# Nanobody mutations against the B3 domain-containing transcription factor LEC2

The starting design is a 117-residue nanobody (VHH) modelled against the plant transcription factor LEC2. All structures and binding outcomes here come from prediction, with no laboratory measurement.

Target: MSTFDNKKLRVLCEKELKNSDVGSLGRIVLPKRDAEANLPKLSDKEGIVVQMRDVFSMQSWSFKYKFWSNNKSRMYVLENTGEFVKQNGAEIGDFLTIYEDESKNLYFAMNGNSGLEHHHHHH

Starting nanobody: QVQLAESGGGLVQPGGSLRLSCSASGGFDRLLTMGWYRQAPGKQRELVASIMLVLGDSTNYADSVKGRFTISRDNVEKRVYLEMNNLKPEDTAVYYCNALRARGEYWGQGTQVTVSS

Modelled complex:
């Protein structure tokens, strides 16, 4: 169920970022199981705009949420994510978690691996 | 890694008050929720009070402590407090600080509260 059993946020999606999610393609692939279970149903390929707030800073972001079809399979994505990845310092292995509150507002958290040493450079 | 340290437990007479403190180091600014659970001998651990550290200060209390206990936070000192008033023998338990991140749940080692005449 949710990690917030006594809290007012429900987890909708949890995505470990891969190389393609943090590159220049401007999109993040969402896990199909989470998207189909918890995100709005998509009736066509145009998708919908979703707005989400950073749960810590409350900065609002808008993304296009849509799917790409391949041989009757769907791959769900958030598009227009380039500035988002850059501003949040997102790296391979970080986790994007999407939440909703009781009023169906959407939030996210971007969490680093262990948060330790990120680098310096050199070392 | 969040490390939790509790203080403030002790022995108190019925009707008395105690204030528990929990400090969080190594990640307070990334916590979503902190709270207090308690476990009396022979019983299951139960939620006492929780506070969201994001999206305002929404609080949640067990019915048995509403009106007597207050949870609060101090972002500068990176602490959460449980002010316990009008204590009753049934409040006797080990009290544990708890914290949640988006990925991870952390517990303190517990502090004993004993309410006895």
């Amino acid at each position: 169920m949710s990690t917030f059993d006594n809290k007012k946020l429900r987890v909708l999606c949890e995505k470990e970022l891969k190389n393609s999610d943090v590159g220049s393609l401007g999109r993040i692939v969402l896990p199909k199981r989470d998207a189909e279970a918890n995100l709005p149903k998509l009736s066509d390929k145009e998708g919908i705009v979703v707005q989400m707030r950073d749960v810590f800073s409350m900065q609002s972001w808008s993304f296009k949420y849509k799917f790409w079809s391949n041989n009757k399979s769907r791959m769900y994505v958030l598009e227009n994510t380039g500035e988002f990845v850059k501003q949040n310092g997102a790296e391979i292995g970080d986790f994007l978690t999407i939440y909703e509150d009781e009023s169906k507002n959407l939030y996210f958290a971007m969490n680093g691996n262990s948060g330790l040493e990120h680098h310096h450079h050199h070392h | 890694q969040v490390q939790l340290a509790e203080s403030g437990g002790g022995l108190v007479q019925p009707g008395g008050s105690l204030r528990l403190s929990c400090s969080a180091s190594g990640g307070f600014d990334r916590l979503l929720t902190m709270g207090w659970y308690r476990q009396a001998p022979g019983k299951q651990r139960e939620l006492v009070a929780s506070i969201m550290l994001v999206l305002g200060d929404s609080t949640n209390y067990a019915d048995s402590v509403k009106g007597r206990f207050t949870i609060s936070r101090d972002n500068v000192e990176k602490r959460v407090y449980l002010e316990m008033n009008n204590l009753k023998p049934e409040d006797t338990a080990v009290y544990y600080c708890n914290a949640l991140r988006a990925r991870g749940e952390y517990w303190g080692q517990g502090t004993q509260v004993t309410v006895s005449s």

Residues are numbered sequentially along each chain, without an antibody numbering scheme.

In CDR1, Arg30 lies against target Phe56 and hydrogen-bonds to Asn111 and the Met110 backbone, while Leu32 contacts target Phe56 and Tyr99. In CDR2, Met52, Val54 and Leu55 together cover target Leu9, Val55, Phe56, Met58 and Tyr107. In CDR3, Arg103 forms a salt bridge with target Glu14 and rests on Phe95.

## Leu31Asp/Leu100Val

This variant scores far below the starting design. Leu31 in CDR1 only grazes target Phe56, and Leu100 in CDR3 has no lasting contact. The variant has no reliable pose, and these sparse contacts do not explain why.

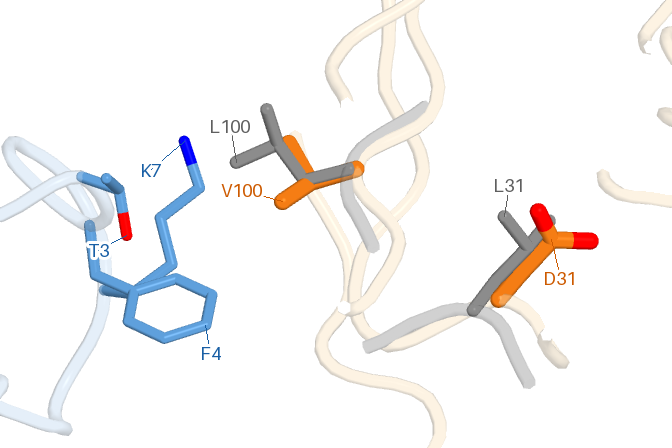
Leu31Asp/Leu100Val overlaid on the earlier pose near target Thr3, Phe4 and Lys7, with old side chains gray, new ones orange and target residues blue. Dashes in these pictures mark polar contacts in a single prediction; the text follows the consensus of the predictions, so the two can differ.

## Arg30Asn/Leu31Ile

The modelled interface deteriorates sharply, leaving no dependable placement. Asparagine may be too short to reproduce the hydrogen bonds from Arg30 to target Met110 and Asn111, though the branched isoleucine next door could also contribute.

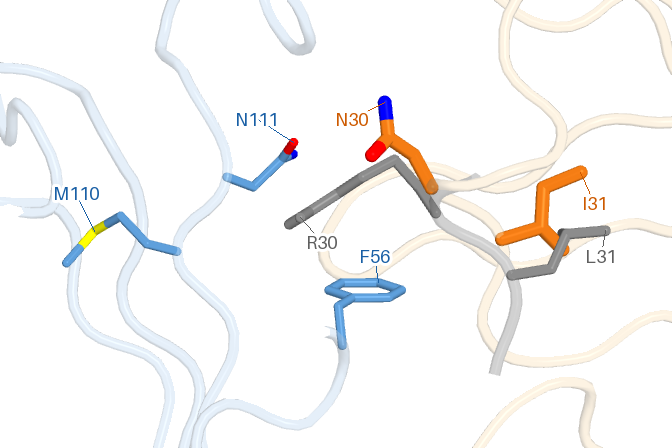
Arg30Asn/Leu31Ile with target Phe56, Met110 and Asn111.

## Leu32Arg/Ser58Lys

This pair ranks much lower than the start, and its pose is uncertain. Arginine brings a charge to where Leu32 meets the rings of target Phe56 and Tyr99, which plausibly disrupts nonpolar packing. Ser58 in CDR2 has no stable contact to lose, but lysine's effect cannot be separated.

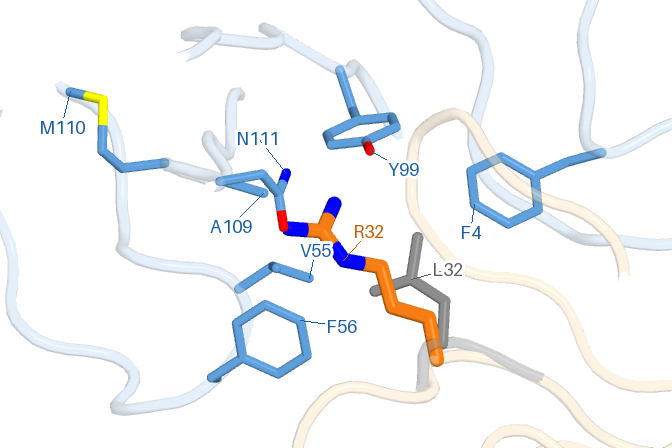
Leu32Arg overlaid on the earlier pose, near target Val55, Phe56 and Tyr99.

## Arg30Leu/Arg103Asn

These mutations are predicted to impair binding severely, and no trustworthy pose emerges. Leucine cannot make the side-chain hydrogen bonds of Arg30, and neutral asparagine cannot form a salt bridge with target Glu14. Either loss could matter.

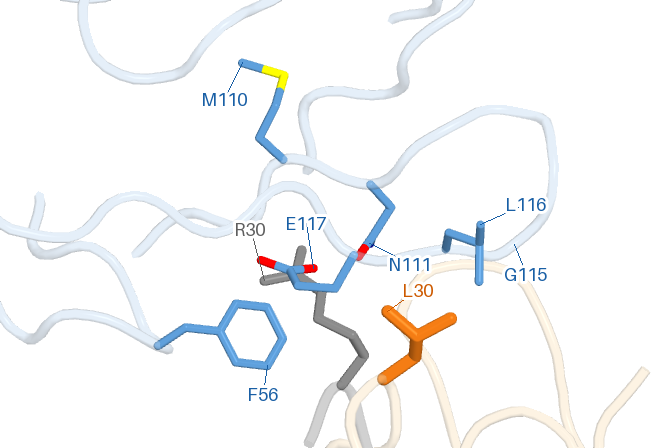
Arg30Leu with target Phe56, Met110 and Asn111.

## Ser58Phe/Arg103Leu

By the score, this variant is greatly inferior to the start, with its placement unresolved. Leucine removes the charge that pairs with target Glu14, while phenylalanine adds bulk near the target's polar N-terminal loop.

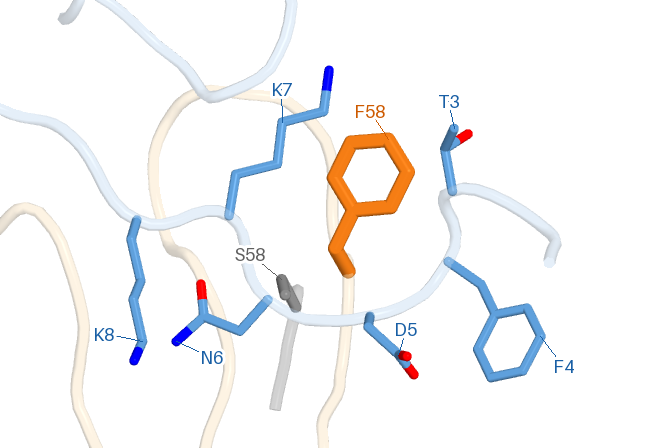
Ser58Phe beside target Asn6, Lys7 and Lys8.

## Leu32Val/Gly104Arg

The modelled interface improves, making this the best design so far. The smaller Val32 keeps target Tyr99 but releases Phe56, and Arg104 reaches target Phe95, which Gly104 did not.

As the nanobody shifts, Arg103 gives up Phe95 and its Glu14 salt bridge. Met52 gains target Lys8, and Ala102 settles against target Thr97 while its backbone hydrogen-bonds to Tyr99. This reseating of CDR3 may explain the gain. Both mutations are carried forward.

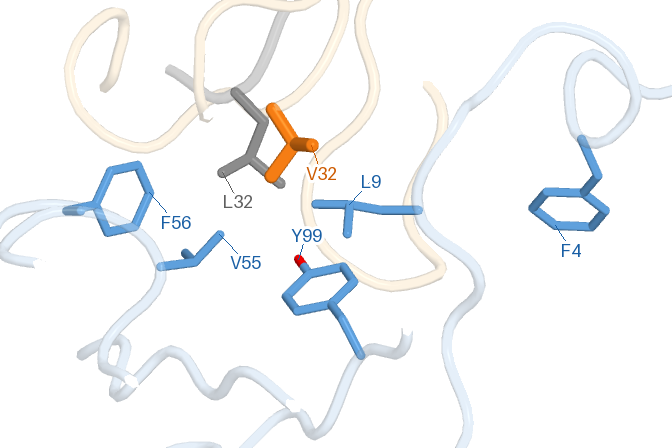
Leu32Val with target Phe56 and Tyr99.

## Val32Ile/Arg104Tyr

This variant ranks lower than the best design so far. Ile32 regains target Phe56, but Tyr104 does not hold Phe95. In the shifted pose, Arg103 trades target Val11 for Glu14, and Ala102 loses Thr97 and the Tyr99 hydrogen bond. The extra nonpolar contact apparently does not repay the losses in CDR3.

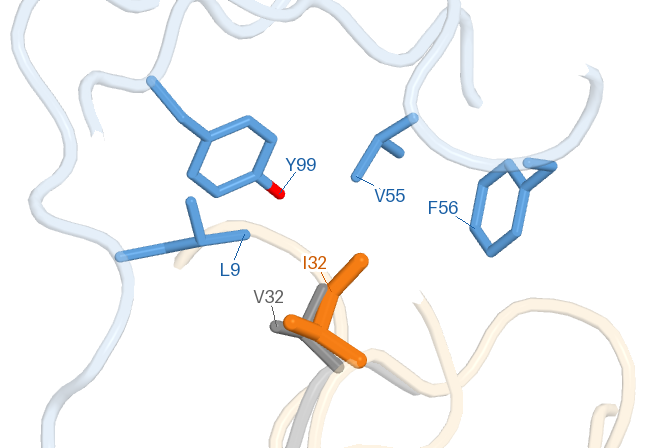
Val32Ile with target Phe56 and Tyr99.

## Ser50Glu/Leu55Thr

Predicted binding is heavily impaired, and the model finds no convincing pose. Leu55 sits among target Leu9, Val55, Met58 and Tyr107, a hydrophobic pocket that a small, polar threonine probably fills poorly. Glutamate also adds charge in CDR2, where Ser50 only brushes target Asn6.

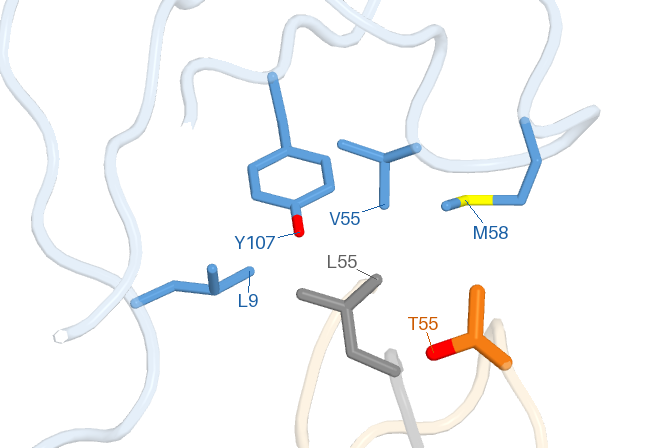
Leu55Thr among target Leu9, Val55, Met58 and Tyr107.

## Gly27Lys/Leu55Ile

The pair scores far below the best design so far and cannot be placed reliably. Isoleucine is as hydrophobic as leucine but branches nearer the backbone, so the pocket may be selective for shape. Alternatively, replacing Gly27, which has no persistent target contact, may restrict CDR1.

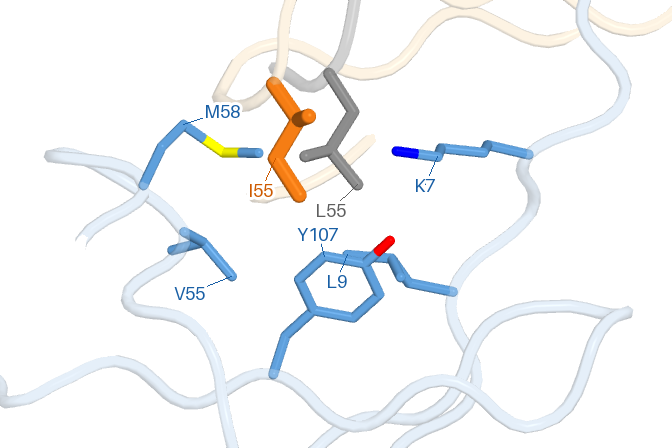
Leu55Ile among target Leu9, Val55, Met58 and Tyr107.

## Arg30Gly/Arg101Asn

This variant ranks much lower, with no settled pose. Glycine removes the entire side chain that links position 30 to target Phe56, Met110 and Asn111. Arg101 in CDR3 only skims target Tyr99, Asn111 and Ser114, but its replacement may add to the loss.

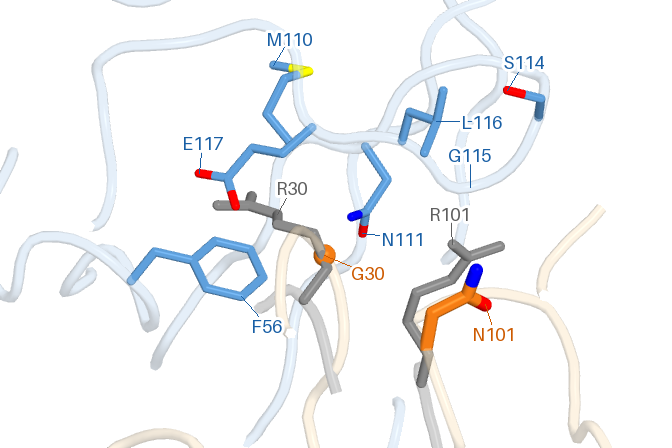
Arg30Gly/Arg101Asn with target Phe56, Met110, Asn111 and Ser114.

## Met52Leu/Leu100Glu

This variant is superior by the score and becomes the best design so far. Leu52 keeps target Leu9 and exchanges Lys8 for Lys7. Leu100 had come to lie against that lysine, whereas Glu100 makes no lasting contact, so no salt bridge accounts for the gain.

The pose moves, and Ser58 hydrogen-bonds to the target Lys7 backbone. A better fit of CDR2 along this loop is a plausible explanation. Both mutations are retained.

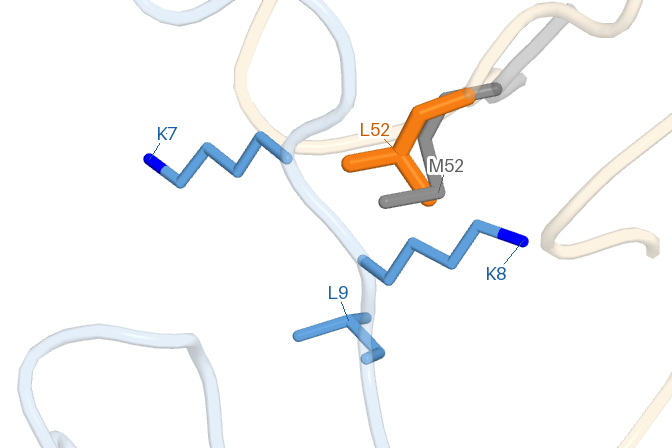
Met52Leu with target Lys7, Lys8 and Leu9.

## Asp29Tyr/Arg101Gly

The modelled interface deteriorates greatly, and the pose becomes unreliable. Asp29 in CDR1 is marginal to target Phe56, as Arg101 is to Tyr99 and Asn111. Such light contacts do not explain the drop, although altered loop conformations might.

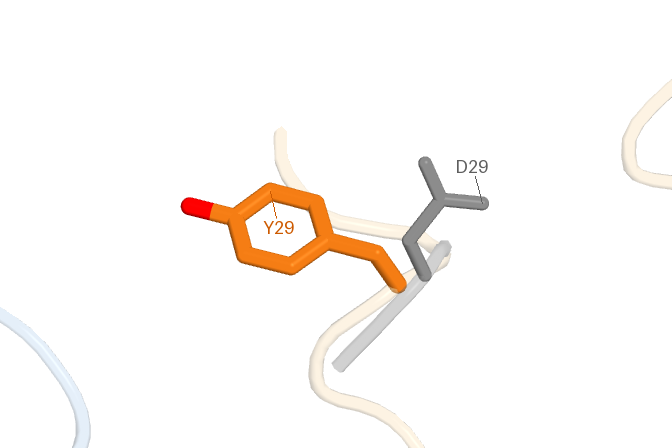
Asp29Tyr overlaid on the earlier pose, with no target residue close enough to draw.

## Leu31Asn/Arg101Asn

These mutations score well below the best design so far, yielding no credible pose. Short polar side chains replace Leu31, at the edge of target Phe56, and Arg101, at the edge of Tyr99 and Asn111. Direct contacts again offer little explanation.

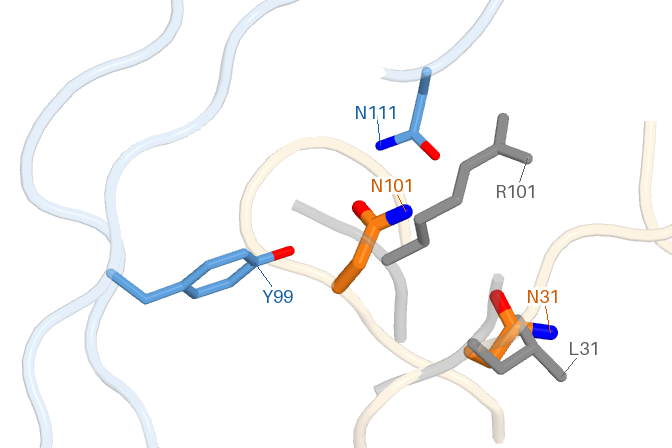
Leu31Asn/Arg101Asn overlaid on the earlier pose, near target Tyr99 and Asn111.

## Asp29Tyr/Leu52Phe

The variant is far inferior by the score. Tyr29 merely grazes target Glu117, and Phe52 contacts Lys8 in place of Lys7 and Leu9. The nanobody shifts and Arg104 gains target Phe95, but Val32 leaves Tyr99, and the hydrogen bonds from Arg30 to Asn111 and from Ser58 to Lys7 disappear. The ring may be too bulky for position 52, though Tyr29 could share responsibility.

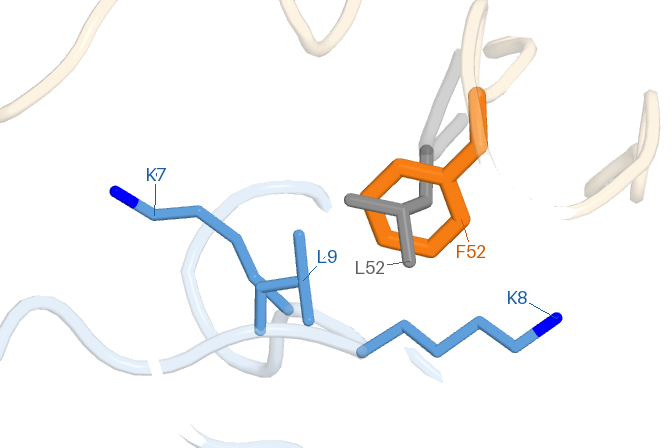
Leu52Phe with target Lys7, Lys8 and Leu9.

## Arg30Val/Ser58Gln

This pair is predicted to impair binding. Val30 touches target Asn111 but loses Phe56 and the arginine's hydrogen bonds, while Gln58 keeps neither the packing nor the hydrogen bond to target Lys7. With the pose displaced, Val32 also leaves Tyr99 and Leu52 leaves Lys7, suggesting that both CDR1 and CDR2 loosen.

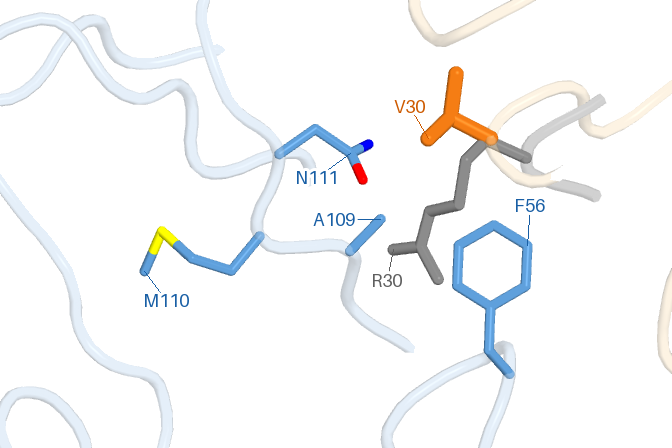
Arg30Val with target Phe56, Met110 and Asn111.

## Leu31Phe/Ala102Gly

This variant scores above the best design so far and replaces it, with both mutations kept. Phe31, like leucine, only brushes target Phe56. Gly102 gives up Thr97 but preserves the backbone hydrogen bond to target Tyr99. After a shift in pose, Arg103 lies against target Glu14 and hydrogen-bonds to it through its own backbone. Glycine's flexibility may permit this fit, but a contribution from Phe31 cannot be excluded.

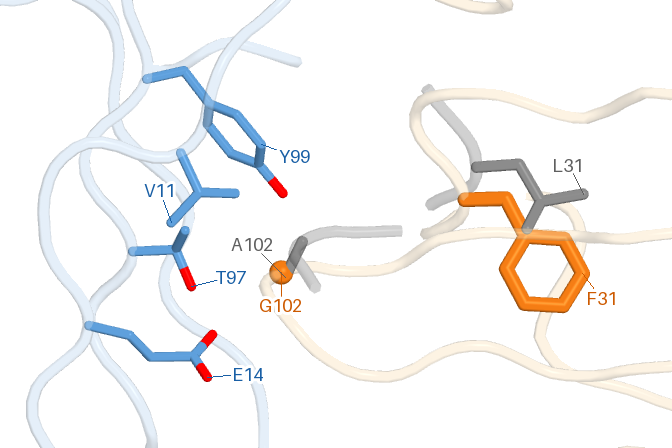
Ala102Gly/Leu31Phe with target Val11, Glu14, Thr97 and Tyr99.

## Ser58Leu/Arg103His

The variant ranks far lower than the best design so far. His103 retains the contacts with target Val11 and Glu14, including the backbone hydrogen bond, but lacks the salt bridge that Arg103 now makes with target Asp34. Histidine is shorter and mostly uncharged, which may explain the loss. The pose also changes, with Leu58 meeting target Lys8 where Ser58 met Lys7.

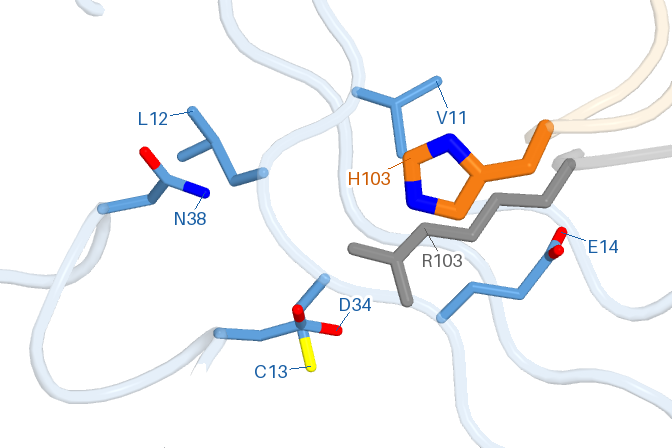
Arg103His with target Val11, Glu14 and Asp34.

## The final design

The best design overall carries Leu31Phe/Leu32Val/Met52Leu/Leu100Glu/Ala102Gly/Gly104Arg. It ranks far above the start, and its interface is predicted with confidence.

Final nanobody: QVQLAESGGGLVQPGGSLRLSCSASGGFDRFVTMGWYRQAPGKQRELVASILLVLGDSTNYADSVKGRFTISRDNVEKRVYLEMNNLKPEDTAVYYCNAERGRREYWGQGTQVTVSS

Here Arg101 contacts target Asn111 and hydrogen-bonds to the Ser114 backbone, and Arg104 hydrogen-bonds to the backbones of Asn113 and Ser114. Framework Asn60 rests on target Asn6 and Lys8. Asp29 lies near the like-charged target Glu117, which appears to belong to a purification tag.

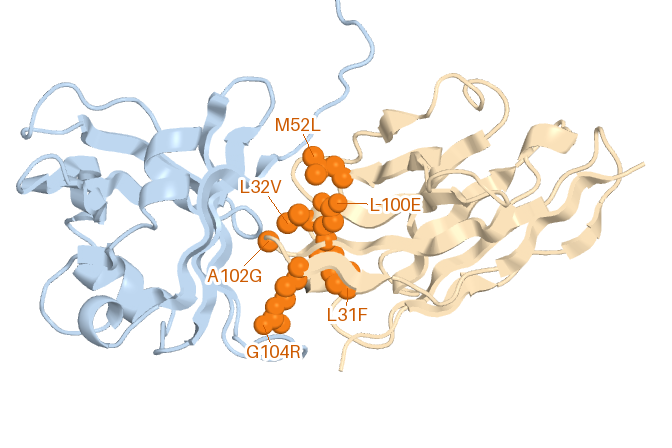
The final complex, with the target pale blue, the nanobody pale orange and side chains that differ from the start as orange spheres.

## What this target wants from a binder

Because mutations come in pairs, the preferences at single positions are inferences. The predictions favor a hydrophobic core of Leu55 in the target's Leu9, Val55, Met58 and Tyr107 pocket, Val54 against Val55 and Phe56, Leu52 against Lys7 and Leu9, and a compact Val32 on Tyr99.

Around this core they favor long, positively charged hydrogen-bond donors: Arg30 toward target Met110 and Asn111, Arg103 toward Asp34, and Arg101 and Arg104 along the Asn111 to Ser114 loop. Small residues suit position 58 beside target Lys7 and position 102, whose backbone bonds to Tyr99. The lightly contacting position 31 accommodates phenylalanine.

The predictions argue against replacing those arginines, branching near the backbone at 55, charge at 32, an aromatic ring at 29 or 52, and larger side chains at 58.